# Shaping a minibinder against carbon monoxide dehydrogenase

Our target was carbon monoxide dehydrogenase from Aureimonas.

Target sequence: MKIEGEVWLPLERERVWQGLNDPGVLKDCIHACEHLEWVGPDLLEATVAVKVSIARVRFHGTIRLSDVVPAERYVLNGEGRGIAGAASGRAHVHLSDADGGTRLAYRAEASAGGKLAEFGQAWIEKAGRKLAERFFQRFQARIEEGNV

Starting binder sequence: DKMDELYEYLKNGDDKKVFEILKDLFDGNSKFAKKVLEELKKLYEYYKKNGLLDDEDDEFELGLLMLFILFQIFFEYENQ

Here is the predicted structure of the unmutated complex.
Amino acid sequence: MKIEGEVWLPLERERVWQGLNDPGVLKDCIHACEHLEWVGPDLLEATVAVKVSIARVRFHGTIRLSDVVPAERYVLNGEGRGIAGAASGRAHVHLSDADGGTRLAYRAEASAGGKLAEFGQAWIEKAGRKLAERFFQRFQARIEEGNV
Amino acid sequence: DKMDELYEYLKNGDDKKVFEILKDLFDGNSKFAKKVLEELKKLYEYYKKNGLLDDEDDEFELGLLMLFILFQIFFEYENQ
């Protein structure tokens, strides 16, 4: 399953890049993220909590970076823990100068059981696009707040 | 899209139709289909009871949780 998109950000590539590699910034941009920290030089550990009734259900995962070219591109490799062994994803992110700001292009791929992915393909794609849209809206606001 | 059909039946309280869709996904296995049905009903009724279906952001979160439940239980089915 593949999700693609582009966003334009009114900031220089170097500022966008700094935010994309700052766990404090990223935590504020990831839907329902409670915790995000480096646990290795290229490895983030994350906790996402969603509300169910009066309790929060927590999901844990990792994000590993690869193919890093500063201020230009990287690959994010995500794996979930507590999701019964099936969910993983890869996102390619590329930054370029455009119109006095930065064009961010992304292509995300998710691995799930083939029959299940076909069963809910439209929902998965819609969810992924909405999550990406919310991430970049929050990301822009967050890195503009940190930049005086 | 089978997920759209499932959600419409779930909203209408047509548990039998939801179960039939899920049973097809699980190759006729009633145990796993029933497990998903029960979890989806609990989740939907919680959102409905608490007025969380009138806000687009809350309905989006419901959709994510429904997908998560389905993925987790389907993985259990595949690894039995």

Every structure and every effect on binding described here was a computational judgment about a predicted interface, and none was measured.

## Helix 4 near target His31 and Ala84

We began with E61A+L64W, which was predicted to be very harmful to binding. In the starting design, binder Glu61 had hydrogen-bonded to target His31, while Leu64, a turn further along helix 4, lay against target His31 and Leu131. The variant could not be placed reliably on the target, so there were no new contacts to read. Alanine cannot make that hydrogen bond, and tryptophan may have been too large, but the two effects could not be separated. The starting design remained the current lead.

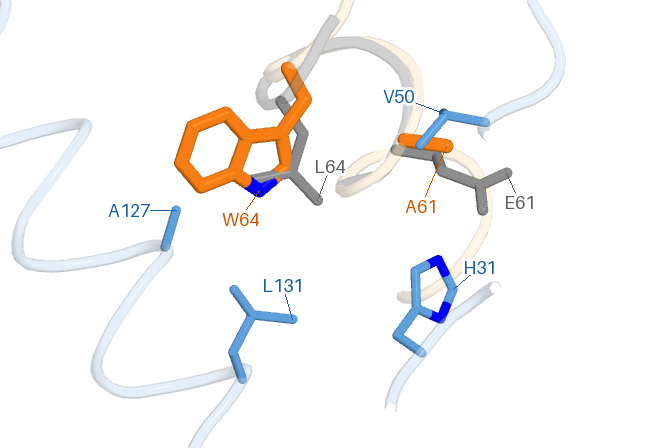
E61A+L64W beside target His31, Val50, Ala127 and Leu131, with old side chains in gray, new ones in orange and target residues in blue. In every panel, a dashed line is a polar contact in that particular model; the text follows the consensus of the predictions, so the two can differ.

Against the current lead, L64Q+F75I likely lost on binding. The polar glutamine only grazed target His31 and Leu131, and binder Glu61 lost its hydrogen bond to that histidine. Further along, binder Phe75 had covered target Ala84 and Ala86, whereas isoleucine reached only Ala84. Thinner packing at either site could have been responsible.

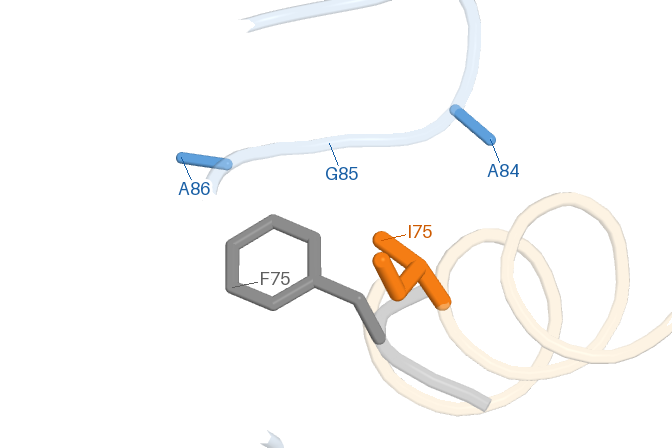
F75I with target Ala84, Gly85 and Ala86.

## Helices 1 and 2 around target Phe119

According to the prediction, M3L+Y46Q probably lowered affinity for the target. Leucine kept the methionine's contacts with target Phe119 and Trp123 and added Gly120, although binder Leu6, Met66 and Leu70 lost packing on those aromatic residues. On helix 3, binder Tyr46 had rested on target Ser53 and hydrogen-bonded to its backbone, and glutamine made no lasting contact in its place. Either set of losses may have mattered.

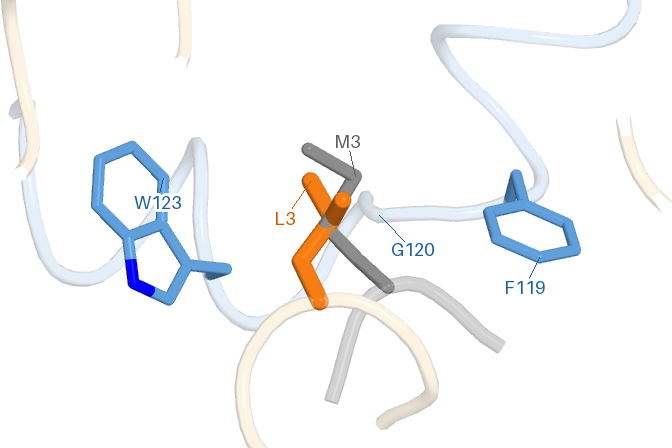
M3L with target Phe119, Gly120 and Trp123.

Once L25I was made, the modelled interaction was severely undermined. Binder Leu25 had nestled against target Lys115 and Phe119, with a backbone hydrogen bond to the lysine. With isoleucine, no dependable binding arrangement emerged. These side chains are alike in size and greasiness, but isoleucine branches closer to the backbone, which suggested that shape mattered here.

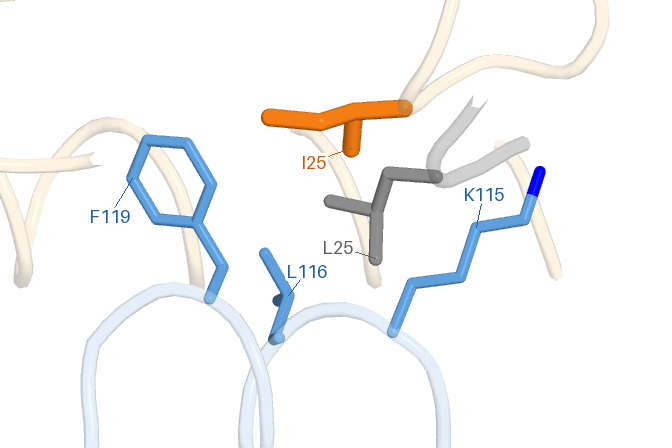
L25I with target Lys115, Leu116 and Phe119.

For predicted binding, M3E was very damaging. Binder Met3 had lain against target Phe119 and Trp123, and the glutamate variant gave no trustworthy complex. A plausible reason was the cost of taking a charged group out of water and setting it against aromatic rings.

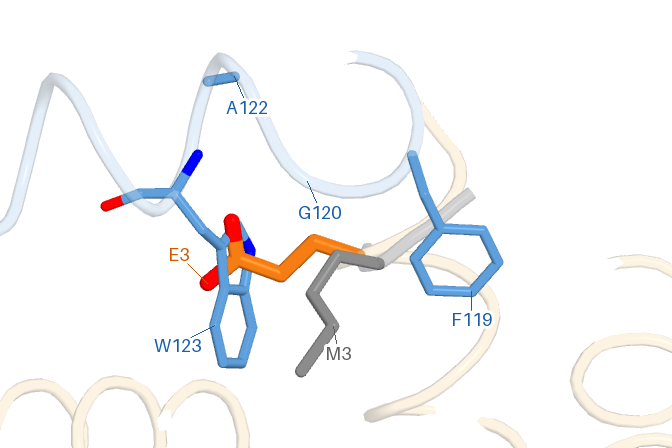
M3E, with the variant laid onto the earlier design's pose, near target Phe119, Gly120, Ala122 and Trp123.

## The target's strands and its Lys115 to Arg134 stretch

Set against the current lead, F68A likely won on binding. Binder Phe68 had touched target Phe59, and alanine kept that contact while adding target Val50. Elsewhere, binder Ile69 met target Val52, and binder Phe75 met target Gly82. How could a smaller residue touch more? Perhaps removing the ring let helix 4 settle closer to the target's strands. F68A was carried forward.

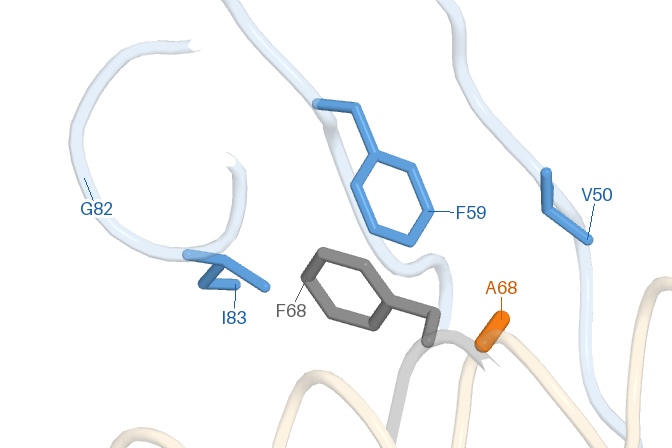
F68A with target Val50, Phe59, Gly82 and Ile83.

By the computation, F60E+M66Y probably reduced affinity. Binder Phe60 had spread across target Ala127, Lys130, Leu131 and Arg134. Glutamate formed a salt bridge with Lys130 and touched target Lys126, but gave up the rest of that surface. Binder Tyr66 met target Trp123, as methionine had. The new charge pairing apparently did not repay the lost packing, though the tyrosine may have contributed too.

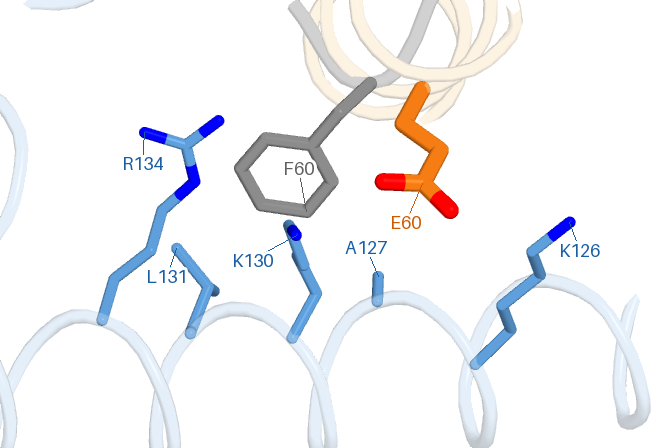
F60E with target Lys126, Ala127, Lys130, Leu131 and Arg134.

With F60S+L65I in place, the predicted interaction was greatly weakened. Serine offered only a hydrogen bond to target Lys130 where the ring had covered a broad patch. Binder Ile65 kept the leucine's contacts with target Val50 and Val52 but dropped Lys51. This again pointed to a need for a large nonpolar residue at binder position 60, without isolating it.

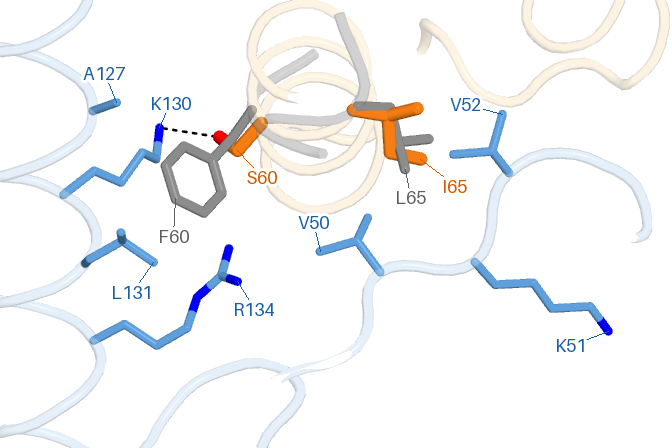
F60S+L65I with target Val50, Lys51, Val52, Ala127, Lys130, Leu131 and Arg134.

For binding to the target, D15F+L25F was computed to be very harmful. Binder position 15 made no lasting contact before or after, and Phe25 kept the leucine's contacts with target Lys115 and Phe119. Elsewhere, binder Asp24 lost its backbone hydrogen bond to target Lys115, and binder Asp57 and Phe60 let go of target Arg134. Contacts at the mutated sites did not explain so large a drop.

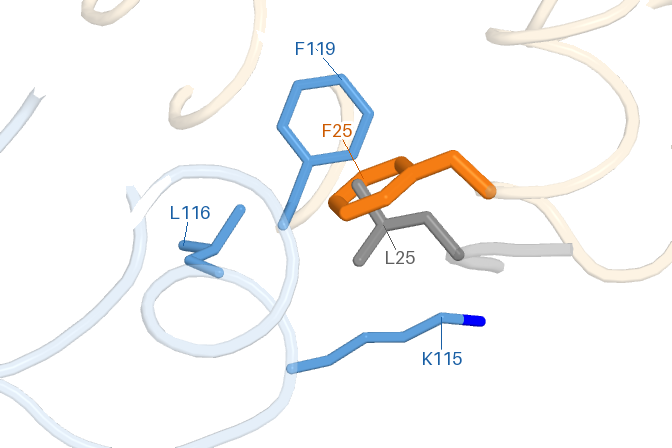
L25F with target Lys115, Leu116 and Phe119.

## Helix 4 along target Ile83 and Trp123

Compared with the current lead, F71A+F75Y likely came out ahead on binding. Binder Phe71 had leaned on target Leu116, whereas alanine sat against target Ala84. Binder Tyr75 stayed on target Ile83 but left Gly82. Farther away, binder Asp4 gained a salt bridge with target Lys126, and binder Glu39 a hydrogen bond to target Ser53. Trimming another ring may have let the binder reseat, though neither mutation could be credited alone. Both joined F68A in the current lead.

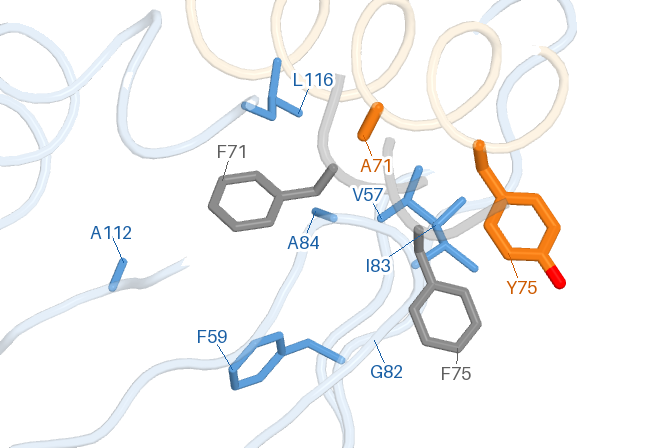
F71A+F75Y with target residues including Gly82, Ile83, Ala84 and Leu116.

In the model, G63V probably cut affinity sharply. Binder Gly63 had only brushed target Trp123. Valine packed against it, but binder Phe60 and Leu64 both lost their hold on that tryptophan. The space left by glycine seemed to be what let its neighbours reach the ring.

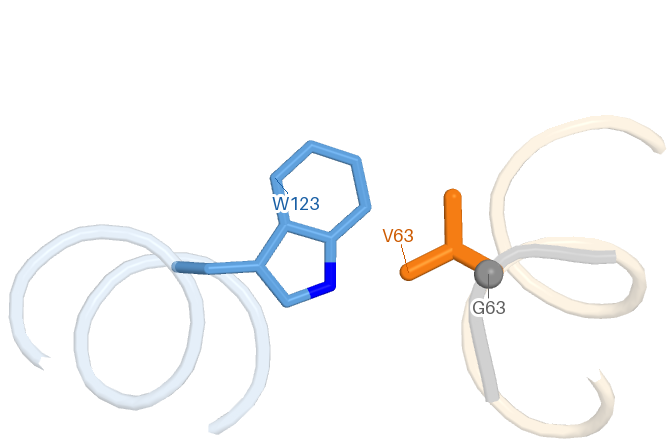
G63V with target Trp123.

After Q72L, the predicted interaction was preserved much as in the current lead. Binder Gln72 had touched target Ala55 and hydrogen-bonded to the backbone of target Arg56. Leucine kept Ala55 and exchanged the bond for packing on target Val57 and Ile83. The trade looked about even, and the mutation was not kept.

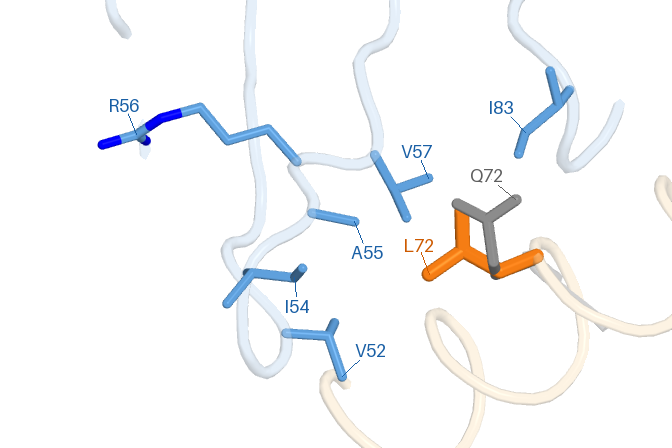
Q72L with target residues including Ala55, Arg56, Val57 and Ile83.

## The binder's N-terminus and the length of helix 4

For modelled binding, D1T+D57H was strongly detrimental. Threonine touched target Ala122 just as binder Asp1 had. Binder Asp57, however, had formed salt bridges with target Lys130 and Arg134, and histidine scarcely reached the arginine. Binder Glu56 picked up the lysine, but losing the negative charge at position 57 still seemed the likelier cause.

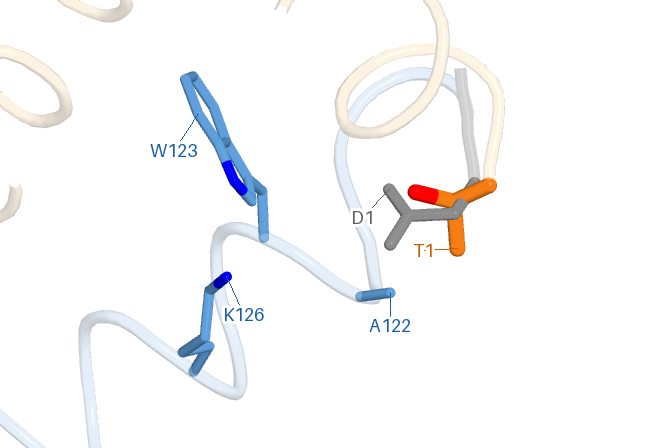
D1T with target Ala122, Trp123 and Lys126.

Against the current lead, D1M+Y75N likely lost on binding by a wide margin. Methionine only skimmed target Ala122, where aspartate had packed, while binder Asn75 kept the tyrosine's contact with target Ile83. Binder Asp4, Phe60 and Leu64 all came away from target Trp123. That loosening may have outweighed new packing by binder Tyr7 and Leu70, but which mutation caused it was unclear.

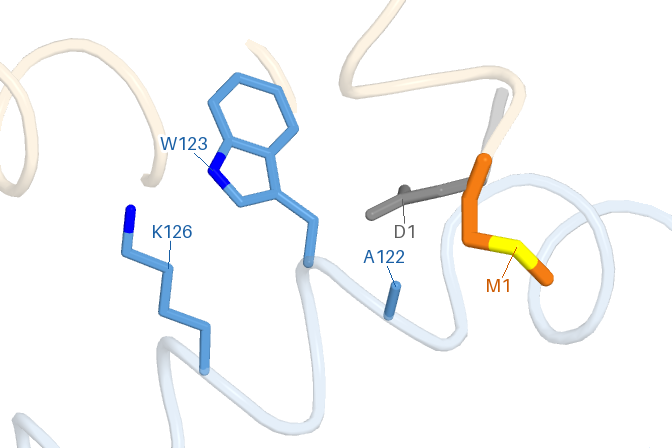
D1M with target Ala122, Trp123 and Lys126.

As predicted, affinity probably fell steeply with E61L+L65I. Binder Glu61 had been only lightly touching target His31 and Arg134 in this lead, and leucine packed on target His31 and Leu131. Binder position 65 moved from target Val52 to Val50. Meanwhile, binder Phe60 lost target Leu131 and Arg134, so the new packing may have come at the expense of a more useful contact.

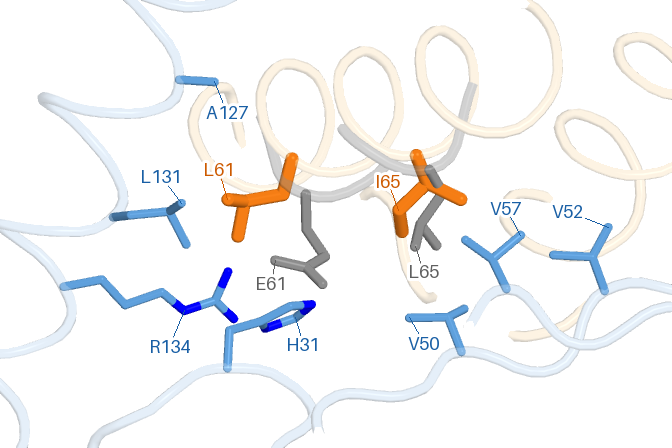
E61L+L65I, with the old binder laid onto the new pose, near target His31, Val50, Val52, Leu131 and Arg134.

Once M3T was made, the computed interaction was badly eroded. Threonine retained target Phe119 and Trp123, adding contact with Gly120 and a backbone hydrogen bond to the tryptophan. Yet binder Leu6 lost target Phe119, and binder Phe60 lost target Trp123. A short, polar side chain presumably filled this aromatic site less well than methionine, despite having more partners.

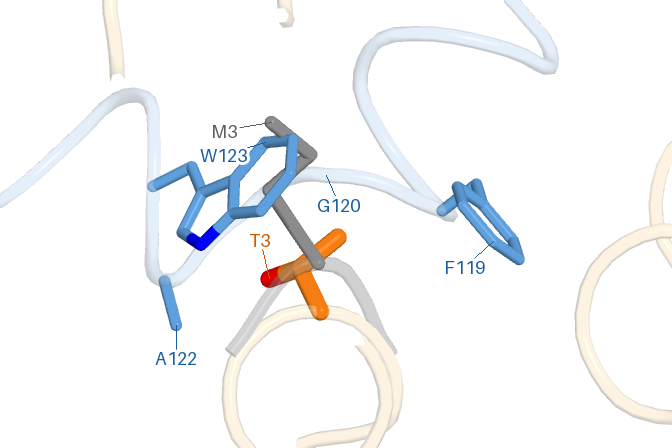
M3T with target Phe119, Gly120, Ala122 and Trp123.

For binding, I69V+A71W was predicted to be highly unfavorable. Binder Ile69 had grazed target Val52, Ser53 and Ala55, and valine held none of them. Binder Trp71 kept target Ala84 and reached Leu116, but binder Phe60 and Leu64 left target Trp123, and binder Leu65 left target Val52. Renewed bulk at position 71 may have levered helix 4 out of place.

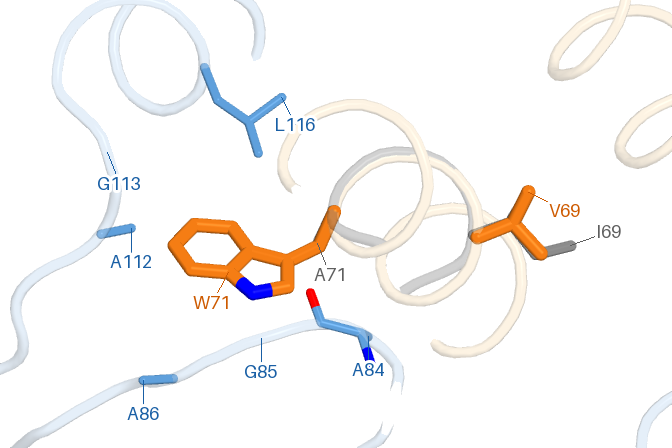
I69V+A71W, with the old binder laid onto the new pose, near target residues including Ala84, Ala86 and Leu116.

Next to the current lead, D57Y+L65I likely fell far behind on binding. Tyrosine lay along target Lys130 and Arg134 and hydrogen-bonded to target Glu133, but the aspartate's salt bridges were gone. Binder Ile65 again shifted from target Val52 to Val50, and binder Phe60 again lost target Leu131 and Arg134. Because E61L+L65I had shown the same pattern, the isoleucine was a suspect alongside the missing charge.

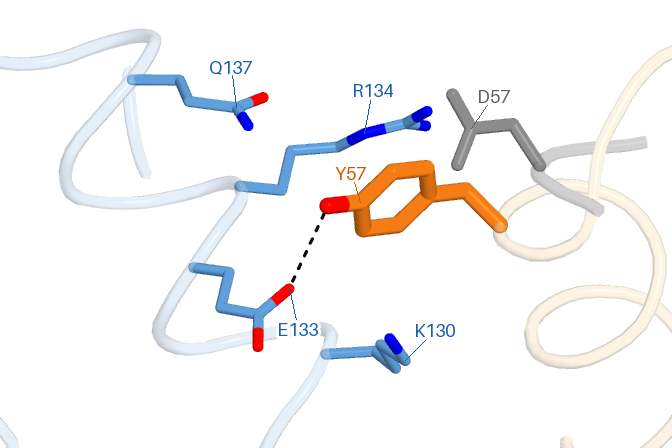
D57Y with target Lys130, Glu133, Arg134 and Gln137.

Per the model, M3F+L65K probably boosted affinity for the target. Binder Phe3 kept the packing on target Phe119 and Trp123 and added a backbone-to-backbone hydrogen bond with Phe119. Binder Lys65 held target Val52, as leucine had, and also hydrogen-bonded to the backbone of target Lys51. A ring plausibly suited the aromatic site, and lysine offered a greasy stem with a polar tip, but their shares of the gain were unknown. Both mutations were kept.

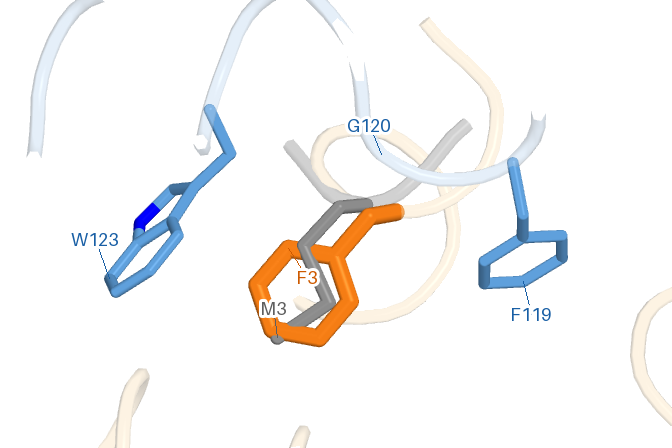
M3F with target Phe119, Gly120 and Trp123.

## The whole interface

The best design overall carried M3F+L65K+F68A+F71A+F75Y. It was predicted to bind far better than the starting design, with a confidently modelled interface.

Final binder sequence: DKFDELYEYLKNGDDKKVFEILKDLFDGNSKFAKKVLEELKKLYEYYKKNGLLDDEDDEFELGLKMLAILAQIFYEYENQ

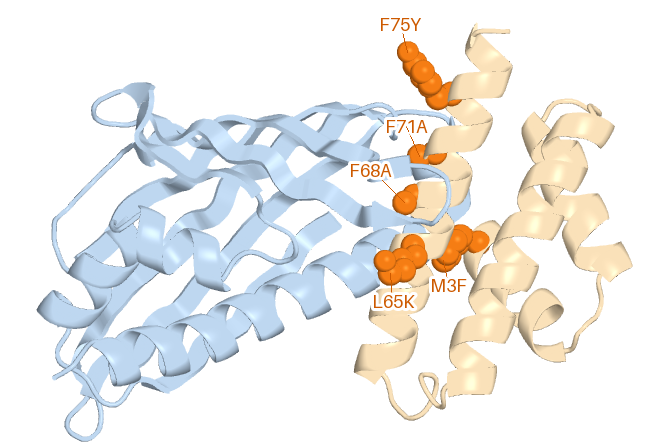
The whole final complex, with the target in pale blue, the binder in pale orange and side chains that differ from the start as orange spheres.

So what did this target want from a binder? The predictions favored nonpolar cover for target Phe119 and Trp123: a large hydrophobic residue such as phenylalanine at binder position 3, leucine at 25 and 64, and glycine at 63 to leave room. Around target Lys130 and Arg134, they favored phenylalanine at binder position 60 flanked by acidic residues at 57 and 61, although that evidence came from paired mutations.

Toward the target's strands and its Ile83 loop, the predictions favored alanine at binder position 68. Alanine at 71, tyrosine at 75 and lysine at 65 were favored as members of pairs, and position 72 accepted glutamine or leucine. The clearest things to avoid were glutamate or threonine at 3, isoleucine at 25 and valine at 63. More tentatively, the predictions argued against a polar residue at 60, loss of the charge at 57, isoleucine at 65 and a bulky ring at 71.